The target is phage tail protein X from Alphaproteobacteria.

Target sequence: MDSVRAIEGDTLDALIWRARGLGPVDLPAVLAANPGLAALGPVLPKGTPVRLPDTPTPAAKVRDTLNLWD

Starting binder sequence: SPEKKEVALPFSKKYIIILELSKFPDGAKVATLKLQKIGDKSIPAEPHFYLIKYPNGAITSRIYLQDPDVDEKLVKEAIKKAKDVIKDFLNQ

This is the structural model for those sequences.
Amino acid sequence: MDSVRAIEGDTLDALIWRARGLGPVDLPAVLAANPGLAALGPVLPKGTPVRLPDTPTPAAKVRDTLNLWD
Amino acid sequence: SPEKKEVALPFSKKYIIILELSKFPDGAKVATLKLQKIGDKSIPAEPHFYLIKYPNGAITSRIYLQDPDVDEKLVKEAIKKAKDVIKDFLNQ
């Protein structure tokens, strides 16, 4: 399992997609591999190291739904 | 390691909703929603919707549109059907 660092403004889902093509199916495994990562909140500080699995997920269209749950 | 629960909900003539609900020791909660075709034993690899509730209470969510037969309207209808189950989970 390799690691990558967050860039300015990364959310976890954006980072895993950009770095390894990982999708939402991979989020629980990424959180499990990075204890305490979720405590940093939805936007990761620049330079935050994140451990990632190496297996890419097939590409998908993504649309934000931020207002859907408020 | 997270505590995981899977919930199946009736939805339509074509799809069953499959929710995966994961609660992490640090308080993070993740919900994913898949649409499983009725009569097809294969489980979709990707969810059509996911949500993260962070320990500080912030929530992020996204819709994934990877299947040409599944549009945003259908996914929003599925989310509406599942909303009470997801809300109850998020409040545990």

Every structure and outcome here is a computed prediction, not a laboratory measurement.

## Round 1: K83->S

Q: K83 sits in the helix of the starting binder, our first parent, which has no reliable docking position to read contacts from. Is K83->S predicted to outperform it?

A: No, the two are on par, and the parent stays. Trading a long, positive side chain for a small polar one leaves the binder's placement just as uncertain.

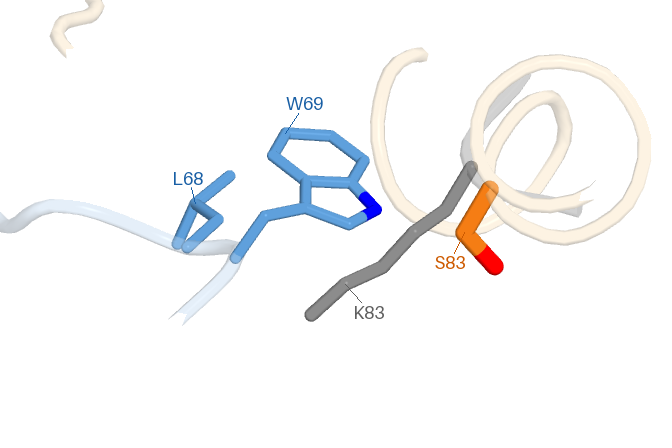
K83->S near target L68 and W69, with the old side chain in gray, the new one in orange and target residues in blue. Only one of the repeated predictions is pictured each time, with dashes for its possible hydrogen bonds; a bond that most other predictions lack is treated as absent in the text.

## Round 2: Y54->F

Q: Y54->F removes a hydroxyl from an aromatic ring on the binder's fourth strand, whose partners are still unknown. Should we worry about predicted binding?

A: No, it seems to leave predicted binding alone, and we keep the parent. Neither design docks convincingly, so this says little about the hydroxyl's role in a formed interface.

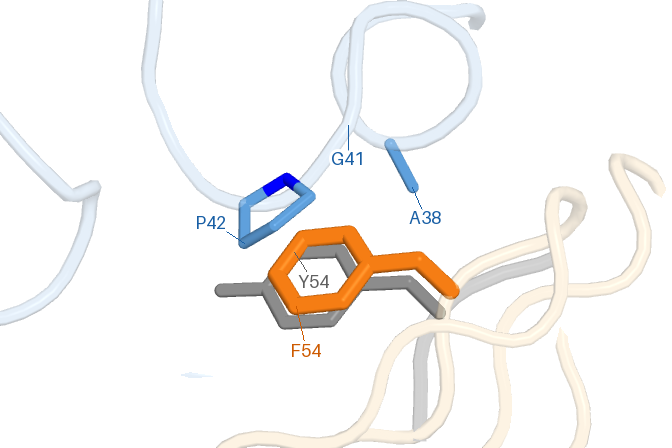
Y54->F beside target A38, G41 and P42.

## Round 3: I63->H

Q: The binder's I63, on the fifth strand, also has no contacts we can trust. Is the more polar I63->H an upgrade or a downgrade?

A: Neither: the prediction is a sideways move. Histidine gives the binder no clearer place on the target, so isoleucine stays.

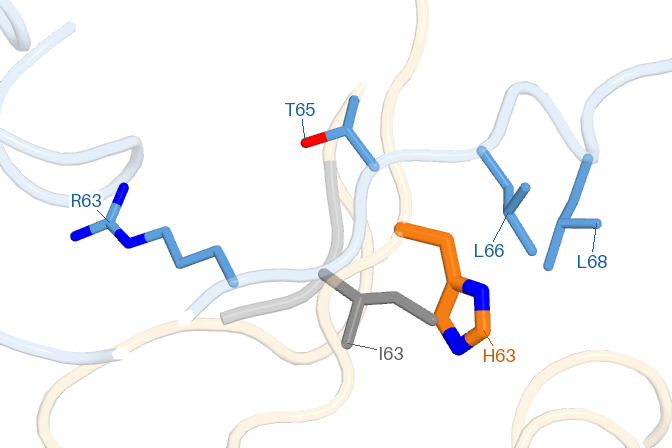
I63->H with target R63, T65, L66 and L68.

## Round 4: T32->L

Q: T32 is a small polar residue on the binder's third strand, with no assignable partners. Does T32->L beat the parent?

A: Yes, predicted binding improves greatly, and this becomes the parent. The binder now adopts a credible pose, with L32 resting against target P24, V25 and P28. Two prolines and a valine make a nonpolar patch, which leucine probably covers better because it reaches farther than threonine and has no hydroxyl to bury.

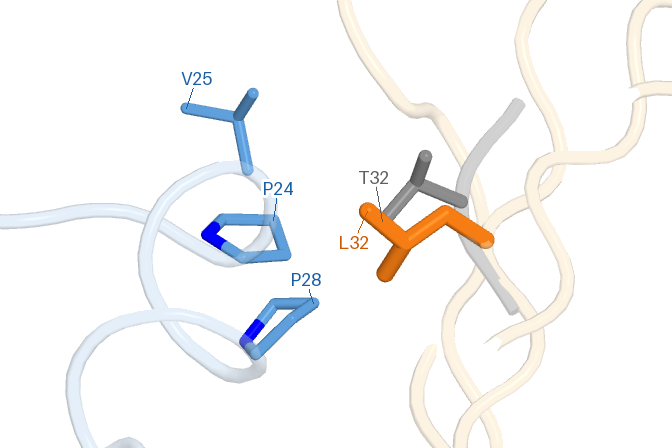
T32->L with target P24, V25 and P28.

## Round 5: K37->P

Q: The binder's K37, farther along the third strand, makes no consistent contact with the target. Is K37->P cause for concern?

A: Yes, binding is predicted to worsen, so lysine stays. Proline makes no regular contact either, and the binder's L32 loses target P28. Proline restricts the backbone and lacks the amide hydrogen that strands use to pair, so it may distort the strand that presents L32.

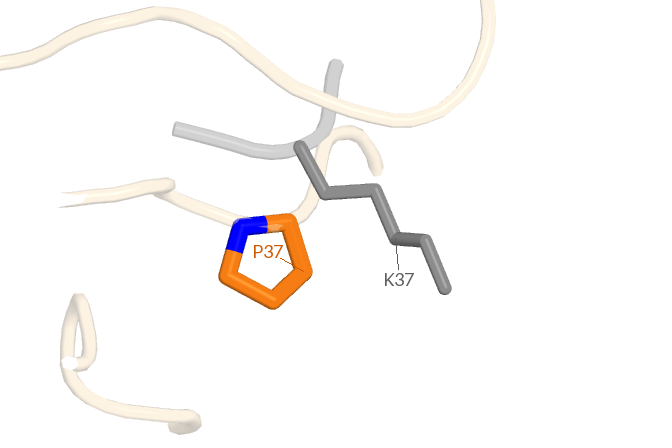
K37->P, with no target residue close enough to draw.

## Round 6: K87->Y

Q: K87, in the binder's helix, just grazes target W69. Is K87->Y a step up or a step down?

A: Neither, as predicted binding is about the same, and the parent stands. Tyrosine finds no lasting partner, while binder V30 loses target P28 and binder K83 loses target W69. Those two contacts seem dispensable here, and putting an aromatic ring near a tryptophan does not ensure that they stack.

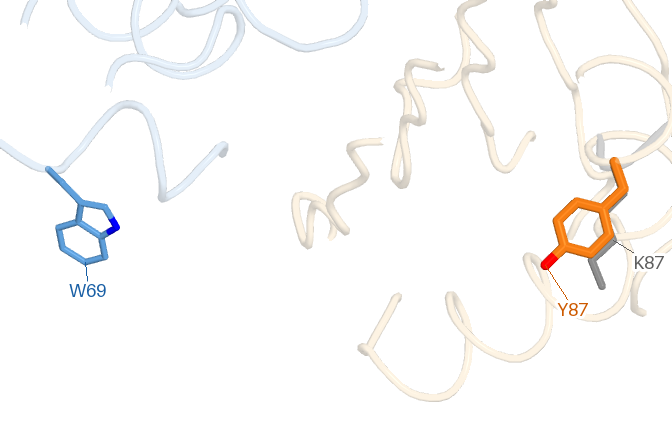
K87->Y near target W69.

## Round 7: L51->F

Q: L51, on the binder's fourth strand, lies against target W69. Is it fair to say that L51->F outperforms the parent?

A: No, it is predicted to underperform, and leucine stays. Phenylalanine fails to keep hold of target W69, and the binder's V30 and K83 lose the same contacts as in round 6. Since those losses were tolerated there, the likelier cause is position 51 itself, where a rigid ring may not fit the space that leucine fills.

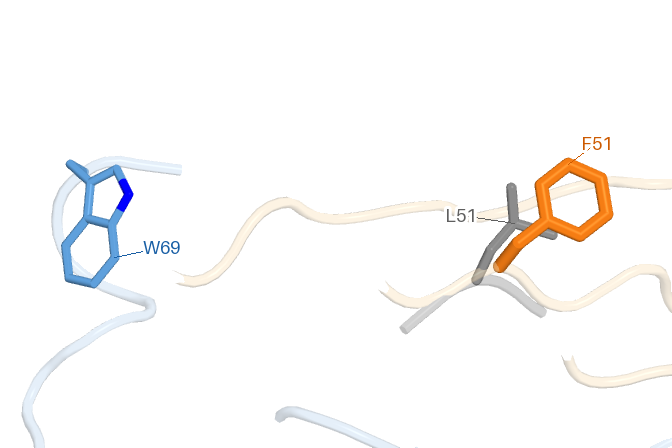
L51->F with target W69.

## Round 8: P47->V and P55->D

Q: Two binder loop prolines meet the target, P47 at target P24 and V25, and P55 at target A38 and A39. Might P47->V with P55->D harm the interface?

A: Yes, predicted binding falls sharply, and both are dropped. V47 keeps proline's partners, but D55 only brushes target A38. The pose shifts: binder V30, L51 and I63 lose target P28, W69 and L68, respectively, while binder D26 gains a hydrogen bond to the backbone of target G36.

A charged aspartate probably suits two alanines poorly, and removing prolines may loosen both loops. The blame cannot be assigned to either replacement alone.

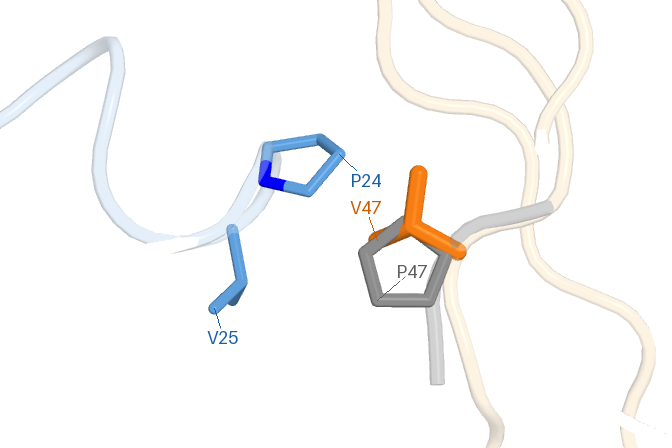
P47->V beside target P24 and V25.

## Round 9: V30->M and A58->Y

Q: V30, on the binder's third strand, touches target P28, and A58, on its fifth, touches target P42. Is V30->M with A58->Y an upgrade or a downgrade?

A: A large predicted downgrade, so the parent stays. The binder no longer has a dependable pose. Both replacements add bulk where a small side chain already reaches the target, so crowding is plausible, though it could come from either or both.

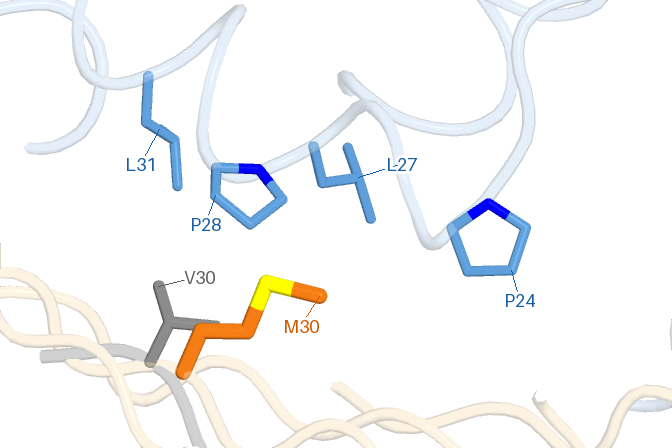
V30->M among target P24, L27, P28 and L31.

## Round 10: I52->Y

Q: I52, on the binder's fourth strand, makes a hydrophobic contact with target L27. Does I52->Y do better than the parent?

A: No, predicted binding is far worse, and isoleucine stays. The docking becomes too uncertain to read new contacts. Tyrosine's long ring and polar tip may be more than this nonpolar spot can accommodate.

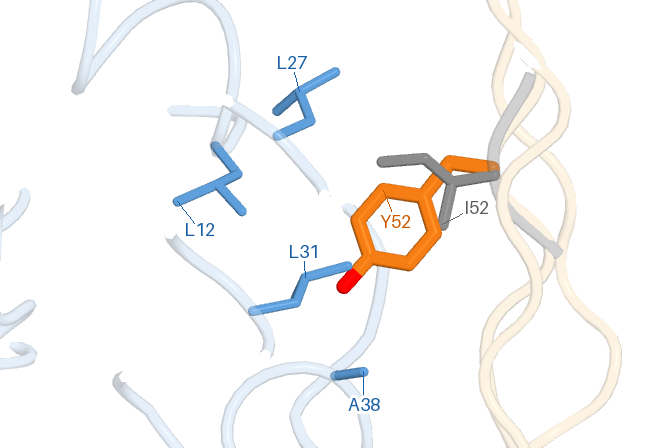
I52->Y, with the variant laid onto the parent's pose, near target L12, L27, L31 and A38.

## Round 11: I52->V and S61->E

Q: Binder I52 touches target L27, while S61, on the binder's fifth strand, hydrogen-bonds to the backbone of target W69. Should I52->V with S61->E worry us?

A: No, predicted binding hardly moves, and the parent is retained. V52 only skims target L27, but E61 lies against target T65 and W69 and hydrogen-bonds to the latter. Elsewhere, binder E46 picks up target V25 and T57, binder R62 picks up target V62, and binder I63 loses target L68.

The gains may offset valine's shorter reach, or each replacement may simply matter little.

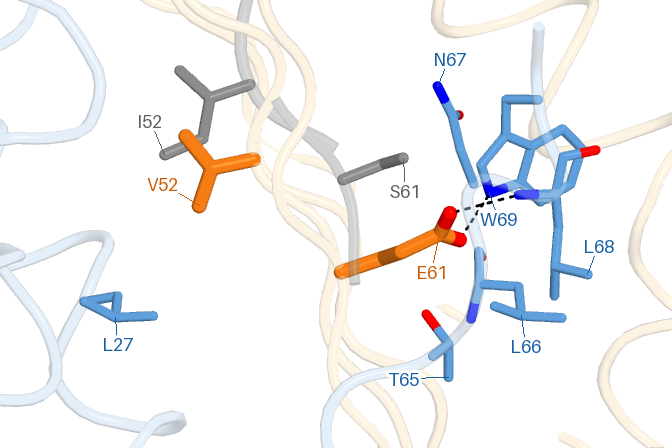
S61->E and I52->V with target L27 and the stretch from T65 to W69.

## Round 12: E46->Q

Q: In the parent, the loop residue E46 has no stable partner on the target. Does E46->Q move the design up or down?

A: Up, by a large predicted margin, and this is the new parent. Q46 settles against target G23, V25 and T57 and hydrogen-bonds to the V25 backbone, although binder I63 loses target L68.

Glutamine is about the size of glutamate, but it is neutral and can donate hydrogen bonds as well as accept them. It is probably easier to tuck against this surface, and it may also avoid repulsion from the target's nearby D26.

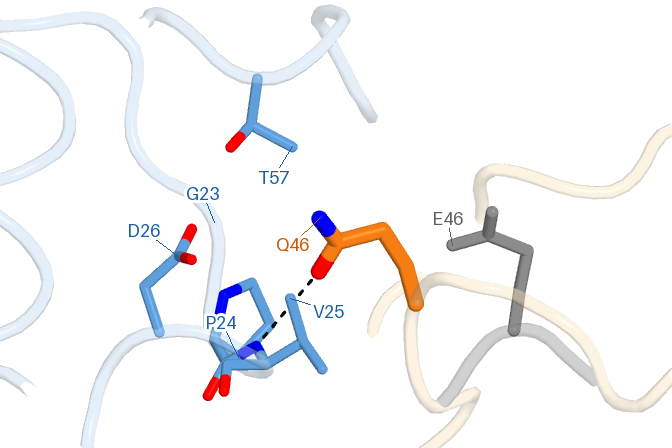
E46->Q, with the old binder laid onto the new pose, beside target G23, P24, V25, D26 and T57.

## Round 13: S22->E

Q: S22, on the binder's second strand, lightly touches target P28. Can we say that S22->E outperforms the parent?

A: No, it is predicted to do far worse, so serine stays. E22 makes the same faint contact, but binder Q46 loses target G23 and its hydrogen bond to target V25, and binder V30 loses target P28. Binder L32 and I63 gain target P24 and L68, respectively, without making up the difference. A negative charge near this largely nonpolar patch may disturb how the binder sits.

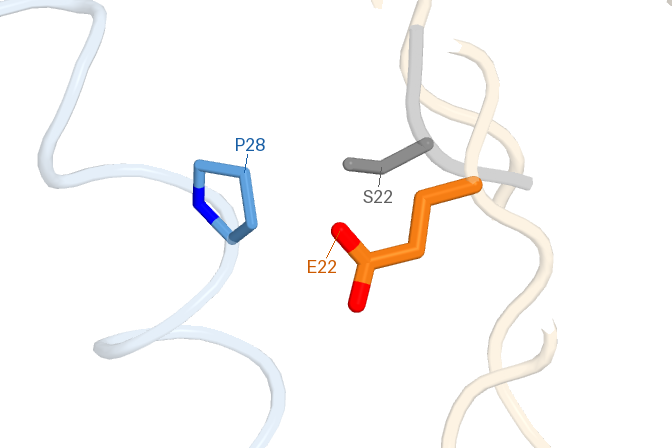
S22->E near target P28.

## Round 14: Y50->T

Q: Y50, on the binder's fourth strand, contacts target D13, P24 and L27 and hydrogen-bonds to D13. Should we be uneasy about Y50->T?

A: Yes, binding is expected to weaken, and tyrosine stays. Threonine keeps target P24 and L27 but loses D13 altogether, and binder L32 slips off target V25. Both side chains carry a hydroxyl, but it seems to take tyrosine's length to deliver it to the aspartate.

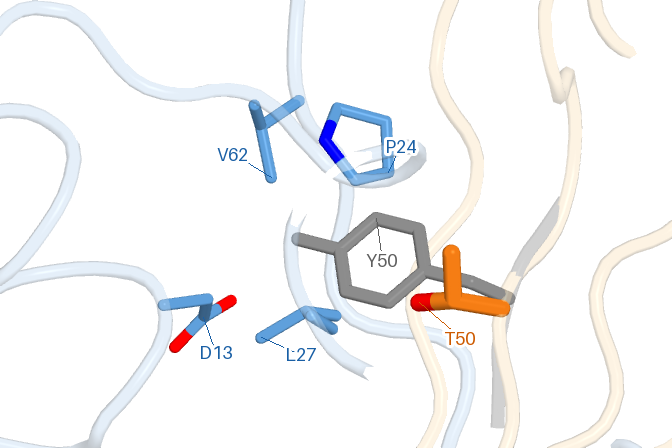
Y50->T with target D13, P24, L27 and V62.

## Round 15: S22->W and K34->Y

Q: Binder S22 grazes target P28, and K34, on the binder's third strand, grazes target V25. Is S22->W with K34->Y an upgrade or a downgrade?

A: A predicted upgrade, and both pass into the new parent. W22 packs against target P28, while Y34 still only brushes target V25. Binder V30 loses target P28, and binder L32 loses target V25.

Aromatic faces pair well with proline rings, which could explain why tryptophan is accepted where glutamate is not. Still, neither replacement is tested alone, so the credit belongs to the pair.

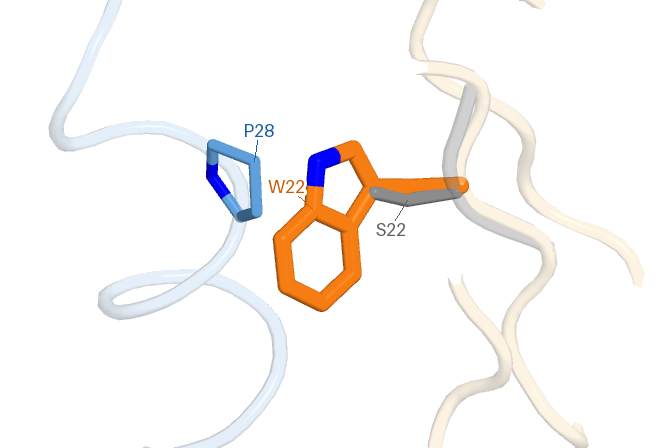
S22->W near target P28.

## Round 16: L51->F

Q: In the updated parent, the strand residue L51 still rests on target W69. Does L51->F come out ahead in this setting?

A: No, predicted binding is far worse, and the parent stays. Phenylalanine again has no steady hold on the target, and this time no other contacts are lost. That supports the idea that leucine's shape matters here, beyond its being hydrophobic.

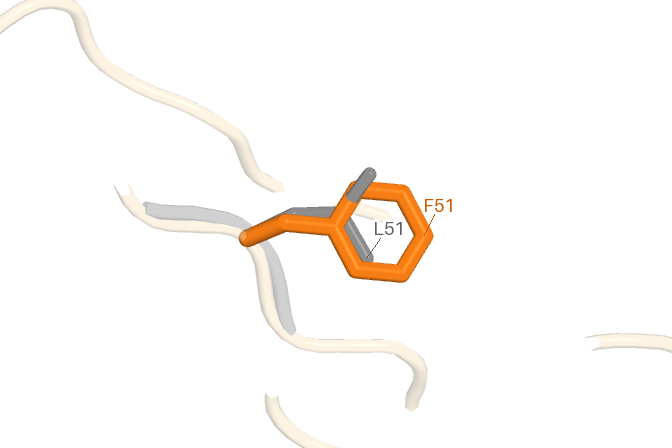
L51->F, with the old binder laid onto the new pose and no target residue close enough to draw.

## Round 17: F24->V and D26->N

Q: F24, on the binder's second strand, covers target P28, L31 and A32, while the binder's loop residue D26 skims target G36, A38 and A39. Is there reason to worry about F24->V with D26->N?

A: Yes, predicted binding drops steeply, and neither is kept. V24 retains target L31 and A32 but loses P28, and N26 just reaches target P35 and G36. As the pose shifts, binder P55 loses target A39, binder V30 and I52 gain target P28 and L31, respectively, and binder Y64 hydrogen-bonds to target D13. Losing the broad phenyl ring is a plausible cause, but the loop replacement could contribute too.

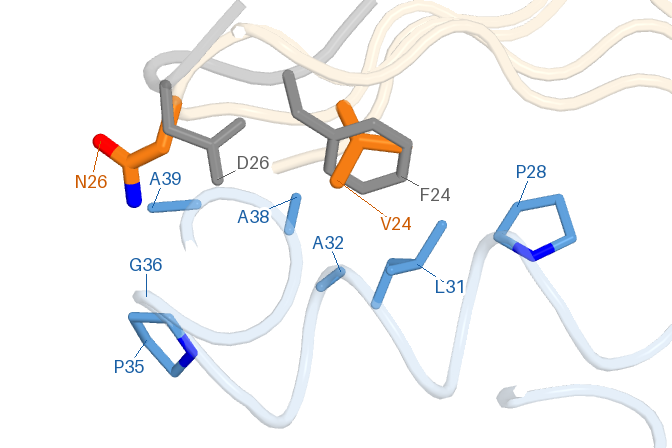
F24->V and D26->N with target P28, L31, A32, P35, G36, A38 and A39.

## The best design

The best design is the one from round 15, carrying T32->L, E46->Q, S22->W and K34->Y. It has a confidently modelled interface and is predicted to bind far better than the start.

Final binder sequence: SPEKKEVALPFSKKYIIILELWKFPDGAKVALLYLQKIGDKSIPAQPHFYLIKYPNGAITSRIYLQDPDVDEKLVKEAIKKAKDVIKDFLNQ

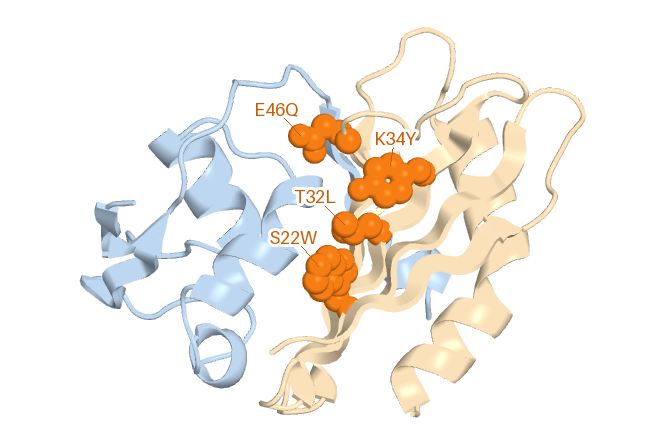
The whole final complex, with the target in pale blue, the binder in pale orange and the side chains that differ from the start as orange spheres.

## What this target wants

The predictions favor hydrophobic cover for the target's helical surface from P24 to A32. On the binder, that means leucine at 32 and aromatic rings at 22 and 24, all meeting target P28, with P47 and an aliphatic residue at 52 alongside. The evidence for the two rings comes from paired replacements. Polar groups are favored where they reach a partner: neutral Q46 at the backbone of target V25, and the long Y50 at target D13.

The target's C-terminal stretch offers another modelled foothold. Binder S61, I63 and L65 pair backbone to backbone with target T65, R63 and K61, and binder R62 and E72 form salt bridges with target D13 and R63, respectively. Target W69 is surrounded by binder L51, K83, I86, K87 and L90, with the clearest evidence for leucine at 51.

The predictions argue against aromatic rings at binder positions 51 and 52, glutamate at 22 or 46, a short side chain at 50 and proline at 37. They also disfavor enlarging V30 and A58 together, or trading the loop prolines at 47 and 55 together for valine and aspartate.